# Reviewing a minibinder against bacterial endopeptidase La

Target, bacterial endopeptidase La (possibly a single domain): MKGKKSLVLTGSLGEVMKESAGAALSYVRSQTQKFGIPEDFYEHNDIHIHIPSGAIPKDGPSAGVAICTALVSLLTSRPVRGDLAMTGEITLRGLVLPVGGIKEKVLAAHLASIKYVILPRRNAKDLKEISEDVKQQIKFVLVERIDEIIDFALKDGVK

Starting binder, 65 residues: QRRRFLFGLYKALRRLIFERTLLEHFARAPPGETPEEVFRRAEPELQRRLAALRARFEARRRALQ

Predicted starting complex, target first:
Amino acid sequence: MKGKKSLVLTGSLGEVMKESAGAALSYVRSQTQKFGIPEDFYEHNDIHIHIPSGAIPKDGPSAGVAICTALVSLLTSRPVRGDLAMTGEITLRGLVLPVGGIKEKVLAAHLASIKYVILPRRNAKDLKEISEDVKQQIKFVLVERIDEIIDFALKDGVK
Amino acid sequence: QRRRFLFGLYKALRRLIFERTLLEHFARAPPGETPEEVFRRAEPELQRRLAALRARFEARRRALQ
């Protein structure tokens, strides 16, 4: 007895990151039909996510959208576009909430020659602090739900 | 003030490295690979990239002192 399938997170995770990864997985589980994922994928395996301690800043809720996108990419065999970065806090219902540090995140993307930055619609006001040169080199994709990120970020599944 | 900006940028770059490395490895996963297997396979490269960033950050932080 005692066994229930669950998400198992290992490594040096902050509490916020554990909640973000959990929300991402929970949303994927609730949307399996939409994504074309077998409904029972979670029941047959514990899912272990190991996140190295050095990867997560203190405000790490924005990793949830990336984890969710990565999971959908894996489970649907749809590759992720290589020319984008994303940020945002995901909720259990798939909403993408505003986060801090937009100026630094956009500059980091610029330094990495990223062409598209996906961010929460409620962070649009933070783009006013970005220099015009940077805004001309980066296209911003404003979203309210993770589904919008998935639709933009994932290519068709067959090569 | 310059040190706070440098640290903010460092945190943003750490996040970007984590997210891009994760997405790259998930996108290239062979059929049937589980999420745990993908994370395990990605971790050495992620650690190398983060260590390199940390070294550059530390050098720049010392130069500002």

The binder's first helix runs from the target's helical E104–L111 stretch, past the G54–G60 loop, to the A66–L74 helix and the P79–G82 loop. Its second helix lies along the target's H48–I51 strand and the loop that follows.

All structures here, and every gain, loss or tie, are computed rather than measured. Each round makes one or more replacements in the binder and compares the result with the parent, the best design so far.

## 1. L22K

The L22K variant is predicted to reduce affinity sharply. The parent's L22 rests against target I67 and A70, whereas the variant cannot be placed reliably. Burying a charge against this nonpolar helix face is the likely cost.

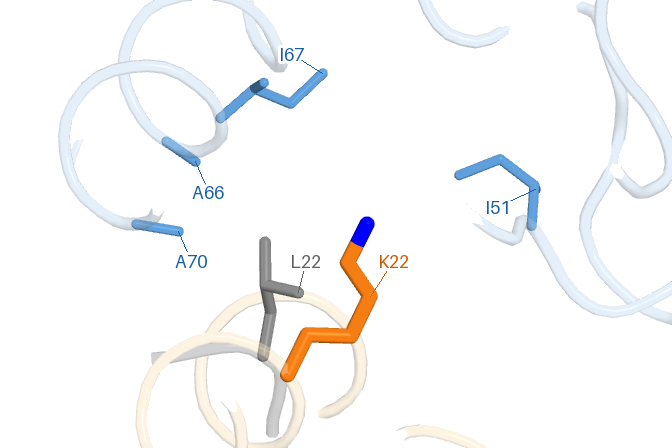
L22K near target I51, A66, I67 and A70, with the old side chain gray, the new one orange and target residues blue. The close-ups each come from a single predicted structure, whose polar contacts are dashed; a bond that most other predictions lack is treated as absent in the text.

## 2. L16V

For L16V, the predicted verdict is strongly destabilizing for binding. Both side chains touch target A108, so the local contacts do not explain the drop. Shorter, beta-branched valine may fill the space poorly or weaken the binder's helix.

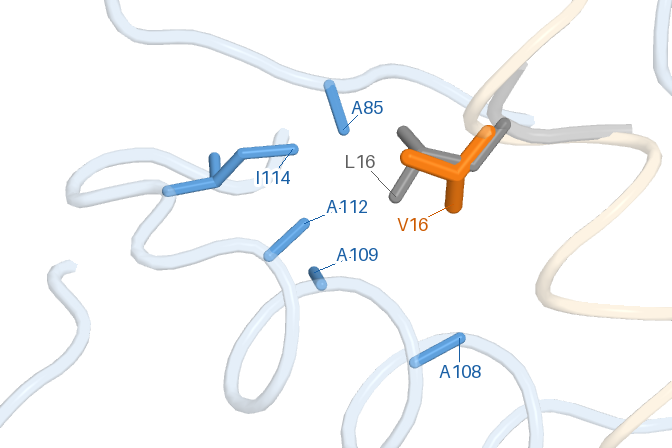
L16V near target A85, A108, A109 and A112.

## 3. E19R

Against the parent, E19R is predicted to bind worse. The glutamate touches target A66; arginine adds hydrogen bonds to target S62, M86 and T87. However, binder L22 leaves target I67 and binder V38 leaves target L74, suggesting that the longer side chain disturbs packing elsewhere.

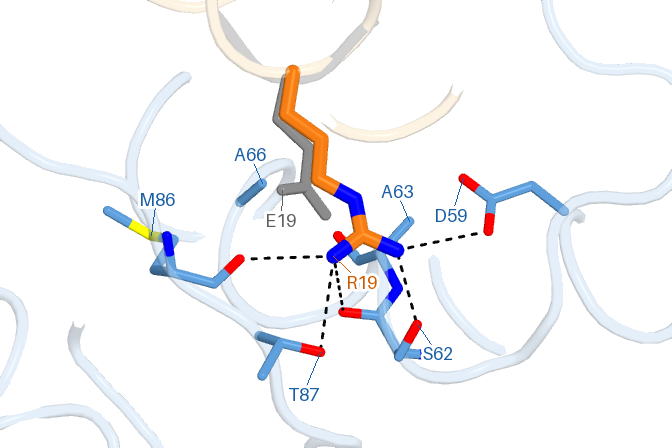
E19R near target S62, A63, A66, M86 and T87.

## 4. A12R

In the modelled complex, A12R is a strongly affinity-reducing change. Binder A12 sits against target E104 and K105, and arginine leaves no dependable binding pose. There is probably too little room for it, despite the nearby acid.

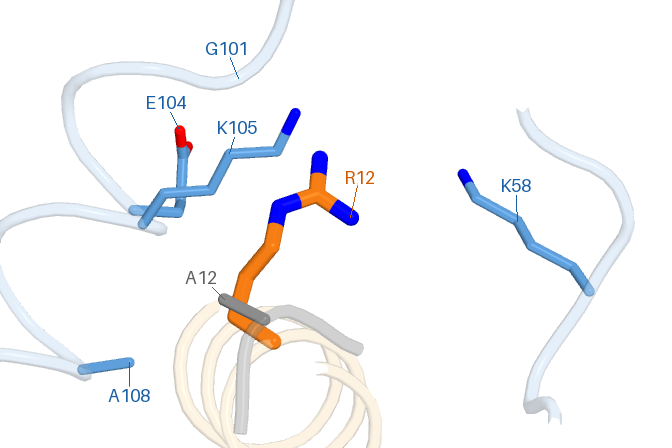
A12R near target E104, K105 and A108.

## 5. F18H

F18H is computed to destabilize binding. Phenylalanine meets target I51 and A55, while histidine touches I56 instead, and binder L22 loses target I67. The smaller, more polar ring seems a poorer match for this nonpolar recess.

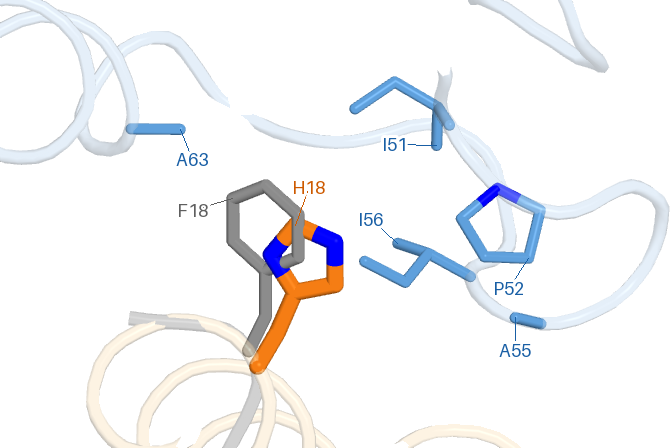
F18H near target I51, A55, I56 and A63.

## 6. E43D

Predicted binding for E43D is about equal to the parent's. The shorter acid keeps target P52 but gives up packing and hydrogen bonding with target H50, which therefore appear dispensable here.

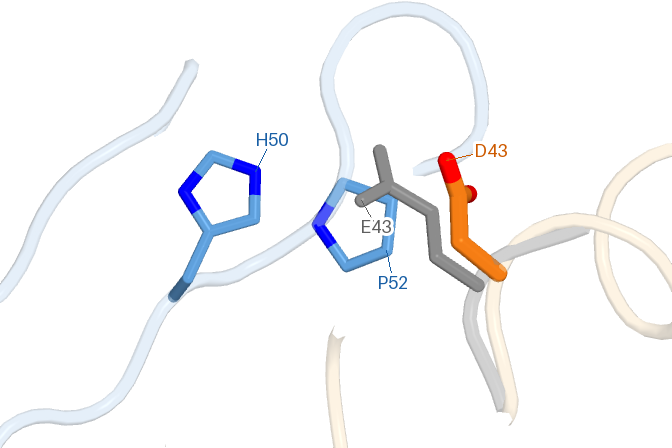
E43D near target H50 and P52.

## 7. L9E+R14W

The L9E+R14W variant is expected to lower affinity greatly, and has no reliable pose. In the parent, L9 contacts target L107, A108 and L111, and R14 hydrogen-bonds to the backbone of target G54 and I56. Charging a nonpolar contact or losing those bonds could each hurt; their effects cannot be separated.

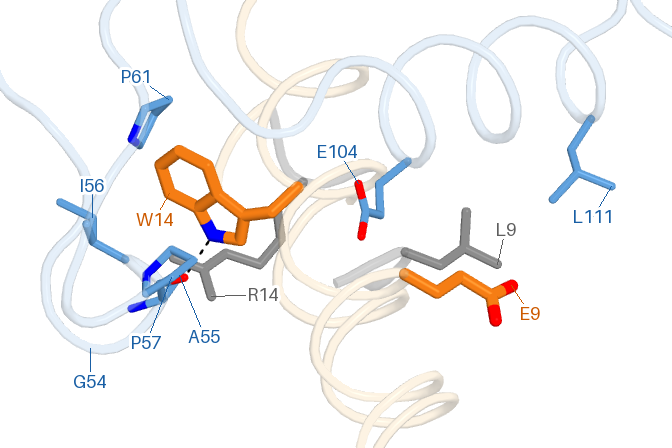
L9E+R14W near target G54, I56, E104 and L111.

## 8. F18I+R20K

The predicted verdict on F18I+R20K is destabilizing. Binder position 18 trades target I51 and A55 for I56. Position 20 shifts from target G82 to I114, losing its hydrogen bond to the target's L84 backbone. Binder L22 also leaves the target helix. Either replacement could be responsible.

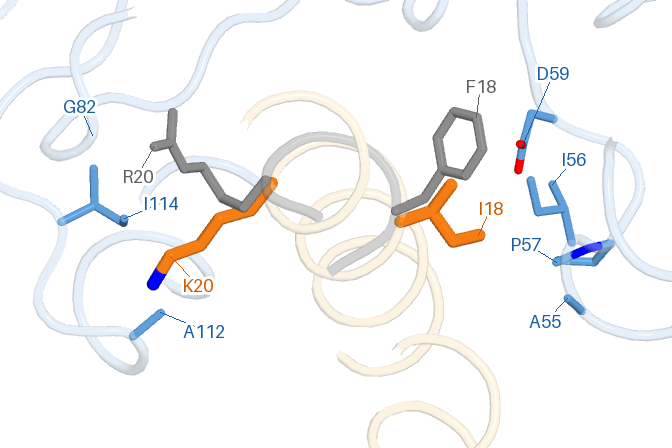
F18I+R20K near target A55, I56, G82 and I114.

## 9. F18W

F18W is predicted to bind better and becomes the parent. Tryptophan keeps target I51 and exchanges A55 for A63 and I67, while binder E19 gains a hydrogen bond to the target's M86 backbone. The larger ring plausibly fills space that phenylalanine, histidine and isoleucine leave open.

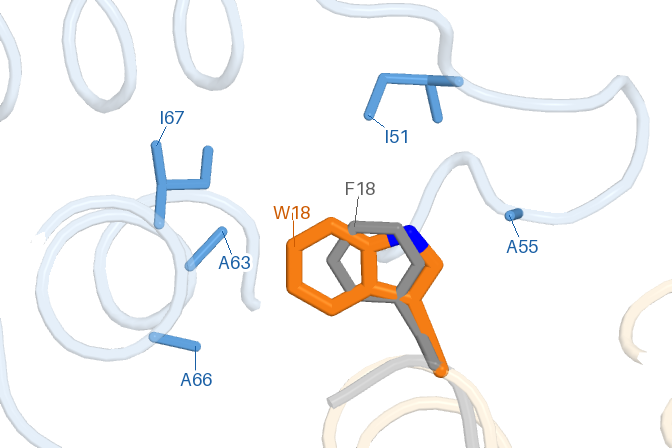
F18W near target I51, A55, A63 and I67.

## 10. A27L

In the modelled complex, A27L reduces affinity severely. Binder A27 lies against target P79, and with leucine no credible pose emerges. The gap beside this loop is probably too narrow for a bulky side chain.

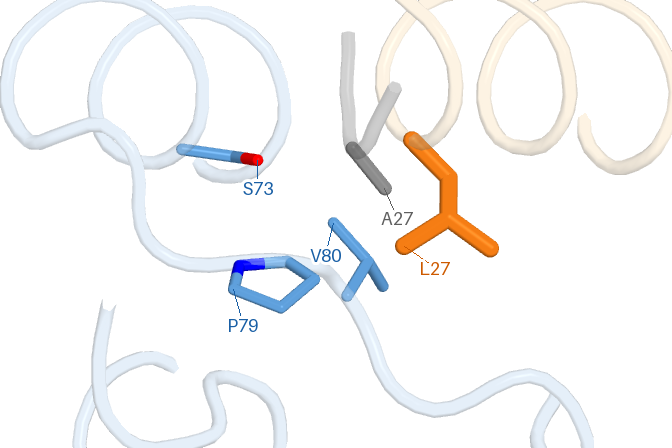
A27L near target S73, P79 and V80.

## 11. F26M

F26M is computed to be destabilizing for binding. Methionine retains phenylalanine's contacts with target A70 and L74, so no lost partner explains the result. A rigid, flat ring may cover that surface better than a flexible chain.

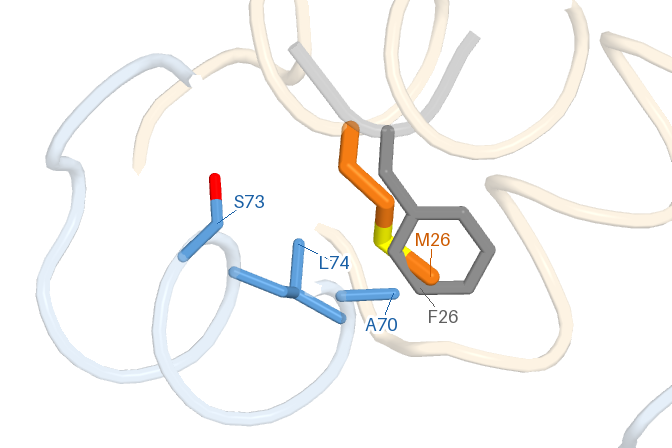
F26M near target A70, S73 and L74.

## 12. L22D+A27L

Compared with the parent, L22D+A27L is predicted to bind far worse, with no trustworthy pose. The original residues touch target A70 and P79, respectively. A27L alone already has this effect, so the aspartate's contribution is unknown, although charge suits this nonpolar site poorly in principle.

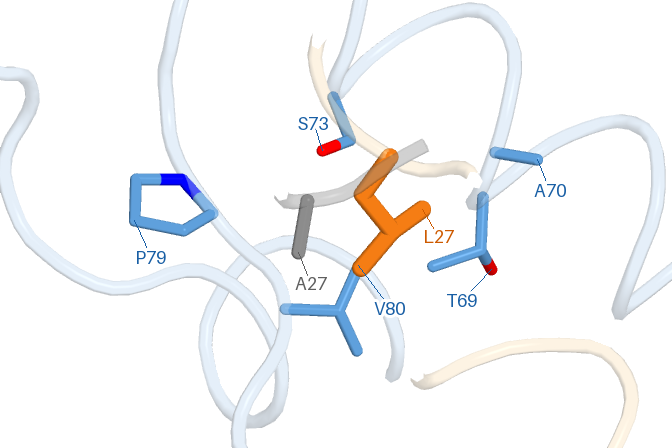
A27L, overlaid on the earlier design's pose, near target S73, P79 and V80.

## 13. E19A

E19A is predicted to reduce affinity sharply. The glutamate contacts target A85 and M86 and hydrogen-bonds to the M86 backbone; alanine only grazes target A66. Binder R20 also loses target G82 and L84. Position 19 apparently needs enough length and polarity to reach the strand without arginine's bulk.

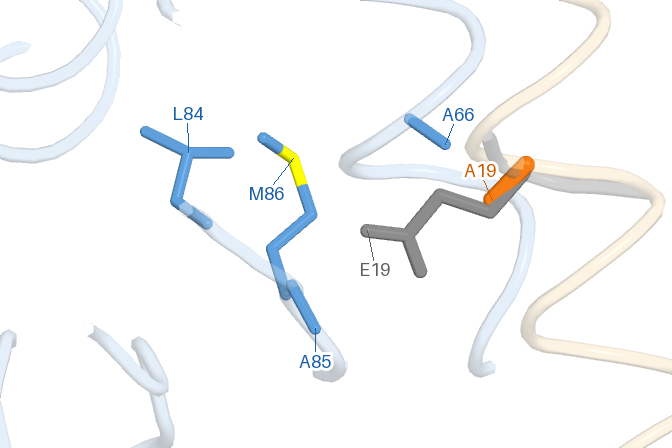
E19A near target A66, L84, A85 and M86.

## 14. A27S

For A27S, the computed verdict is stabilizing for binding, and it becomes the parent. Serine keeps target P79 and adds packing and a backbone hydrogen bond at target V80. Its hydroxyl seems to provide a polar partner while staying small enough to fit.

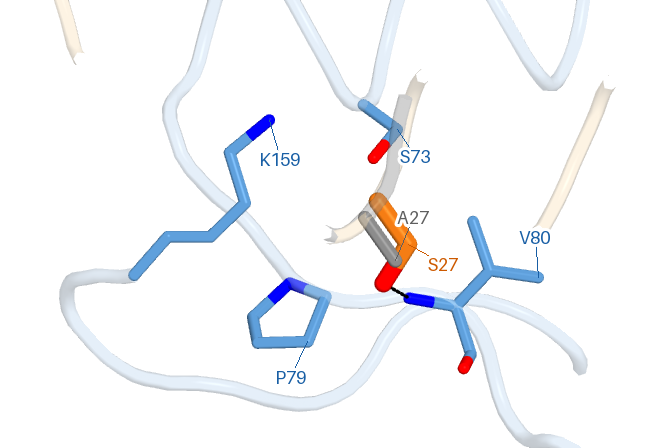
A27S near target S73, P79, V80 and K159.

## 15. E36D

E36D is predicted to bind about as well as the parent. Aspartate still touches target H48, though the hydrogen bond between their backbones disappears. That bond appears to matter little.

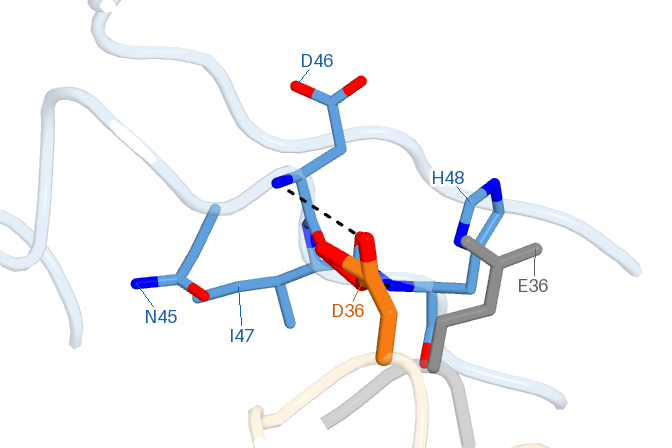
E36D near target D46, I47 and H48.

## 16. A12G

In the modelled complex, A12G is roughly affinity-neutral, and the parent stays. Alanine's packing on target E104 and K105 gives way to faint contact with E104 and A108. Together with A12R, this suggests that smallness matters more here than the methyl group's contacts.

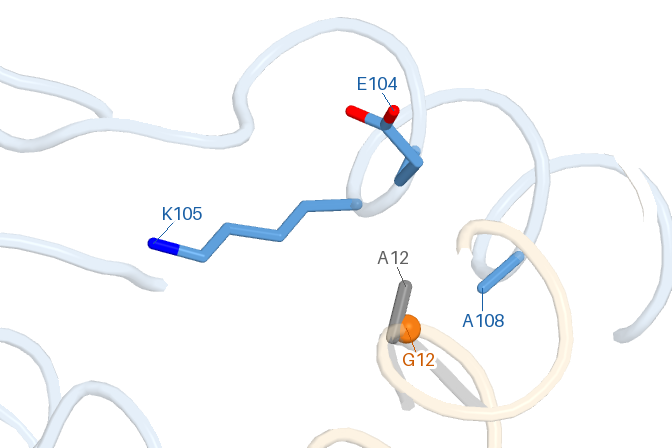
A12G near target E104, K105 and A108.

## 17. R15G+E19Q

R15G+E19Q is predicted to stabilize binding and becomes the parent. Glycine gives up arginine's contacts with target P57, S62 and M86, while glutamine preserves glutamate's packing on target A85 and M86 and the M86 backbone bond. Binder W18 gains a hydrogen bond to the target's A55 backbone. Less crowding or less buried charge may help, but neither replacement is tested alone.

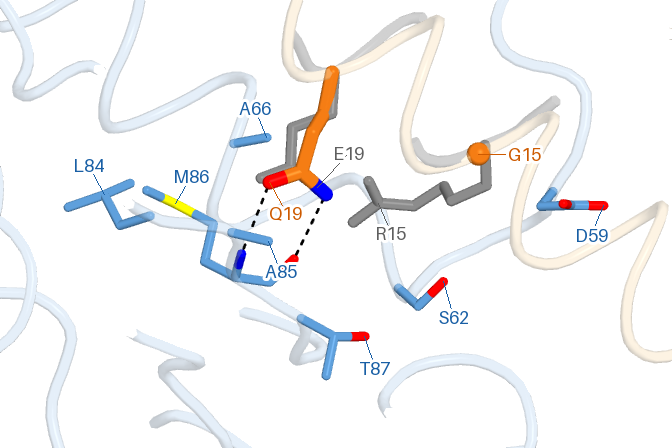
R15G+E19Q near target D59, S62, A85 and M86.

## 18. K11M+E43L

Predicted binding for K11M+E43L is roughly equivalent to the parent's, so neither replacement is kept. Methionine reaches target K58, where lysine has no lasting contact. Leucine keeps target P52 but loses glutamate's packing and backbone bond at target G54. The effects may be small or may cancel.

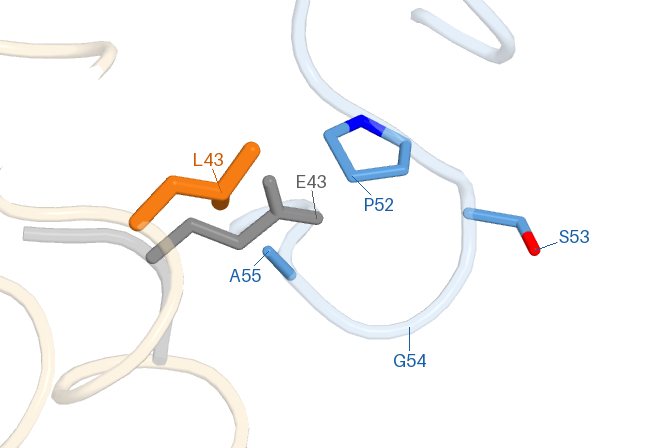
E43L near target P52, S53, G54 and A55.

## What this target wants

The best design comes from round 17, carries R15G+F18W+E19Q+A27S, and is predicted to bind far better than the start, with a confidently modelled interface.

Final binder: QRRRFLFGLYKALRGLIWQRTLLEHFSRAPPGETPEEVFRRAEPELQRRLAALRARFEARRRALQ

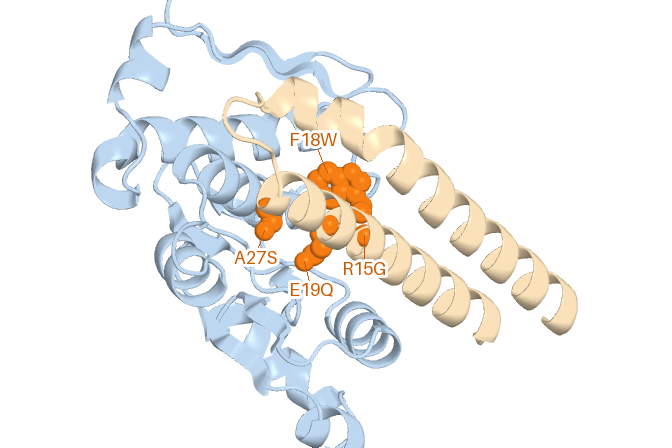
The final complex, with the target pale blue, the binder pale orange and side chains that differ from the start as orange spheres.

The predictions favor a mostly nonpolar face on the binder's first helix. They prefer tryptophan at 18, between the target's A55–P57 loop and A63 and I67; leucine at 16, against target A108; and leucine at 22 with phenylalanine at 26, over target A70 and L74. Binder L9 and L23 extend that face, though neither is tested alone.

They also favor polar side chains that reach the target's backbone: glutamine or glutamate at binder position 19 for M86, and serine at 27 for V80. Binder R20 bonds similarly to target R81 and L84, but its own value is not isolated. Binder position 12 should stay small, and glycine at 15 is favored alongside Q19. Positions 36 and 43 on the second helix tolerate the replacements tried.

The predictions argue against bulk at binder positions 12 and 27, charge at 22, arginine or alanine at 19, and smaller side chains at 16, 18 and 26. Extra hydrogen bonds do not guarantee better predicted binding when the surrounding packing is disturbed.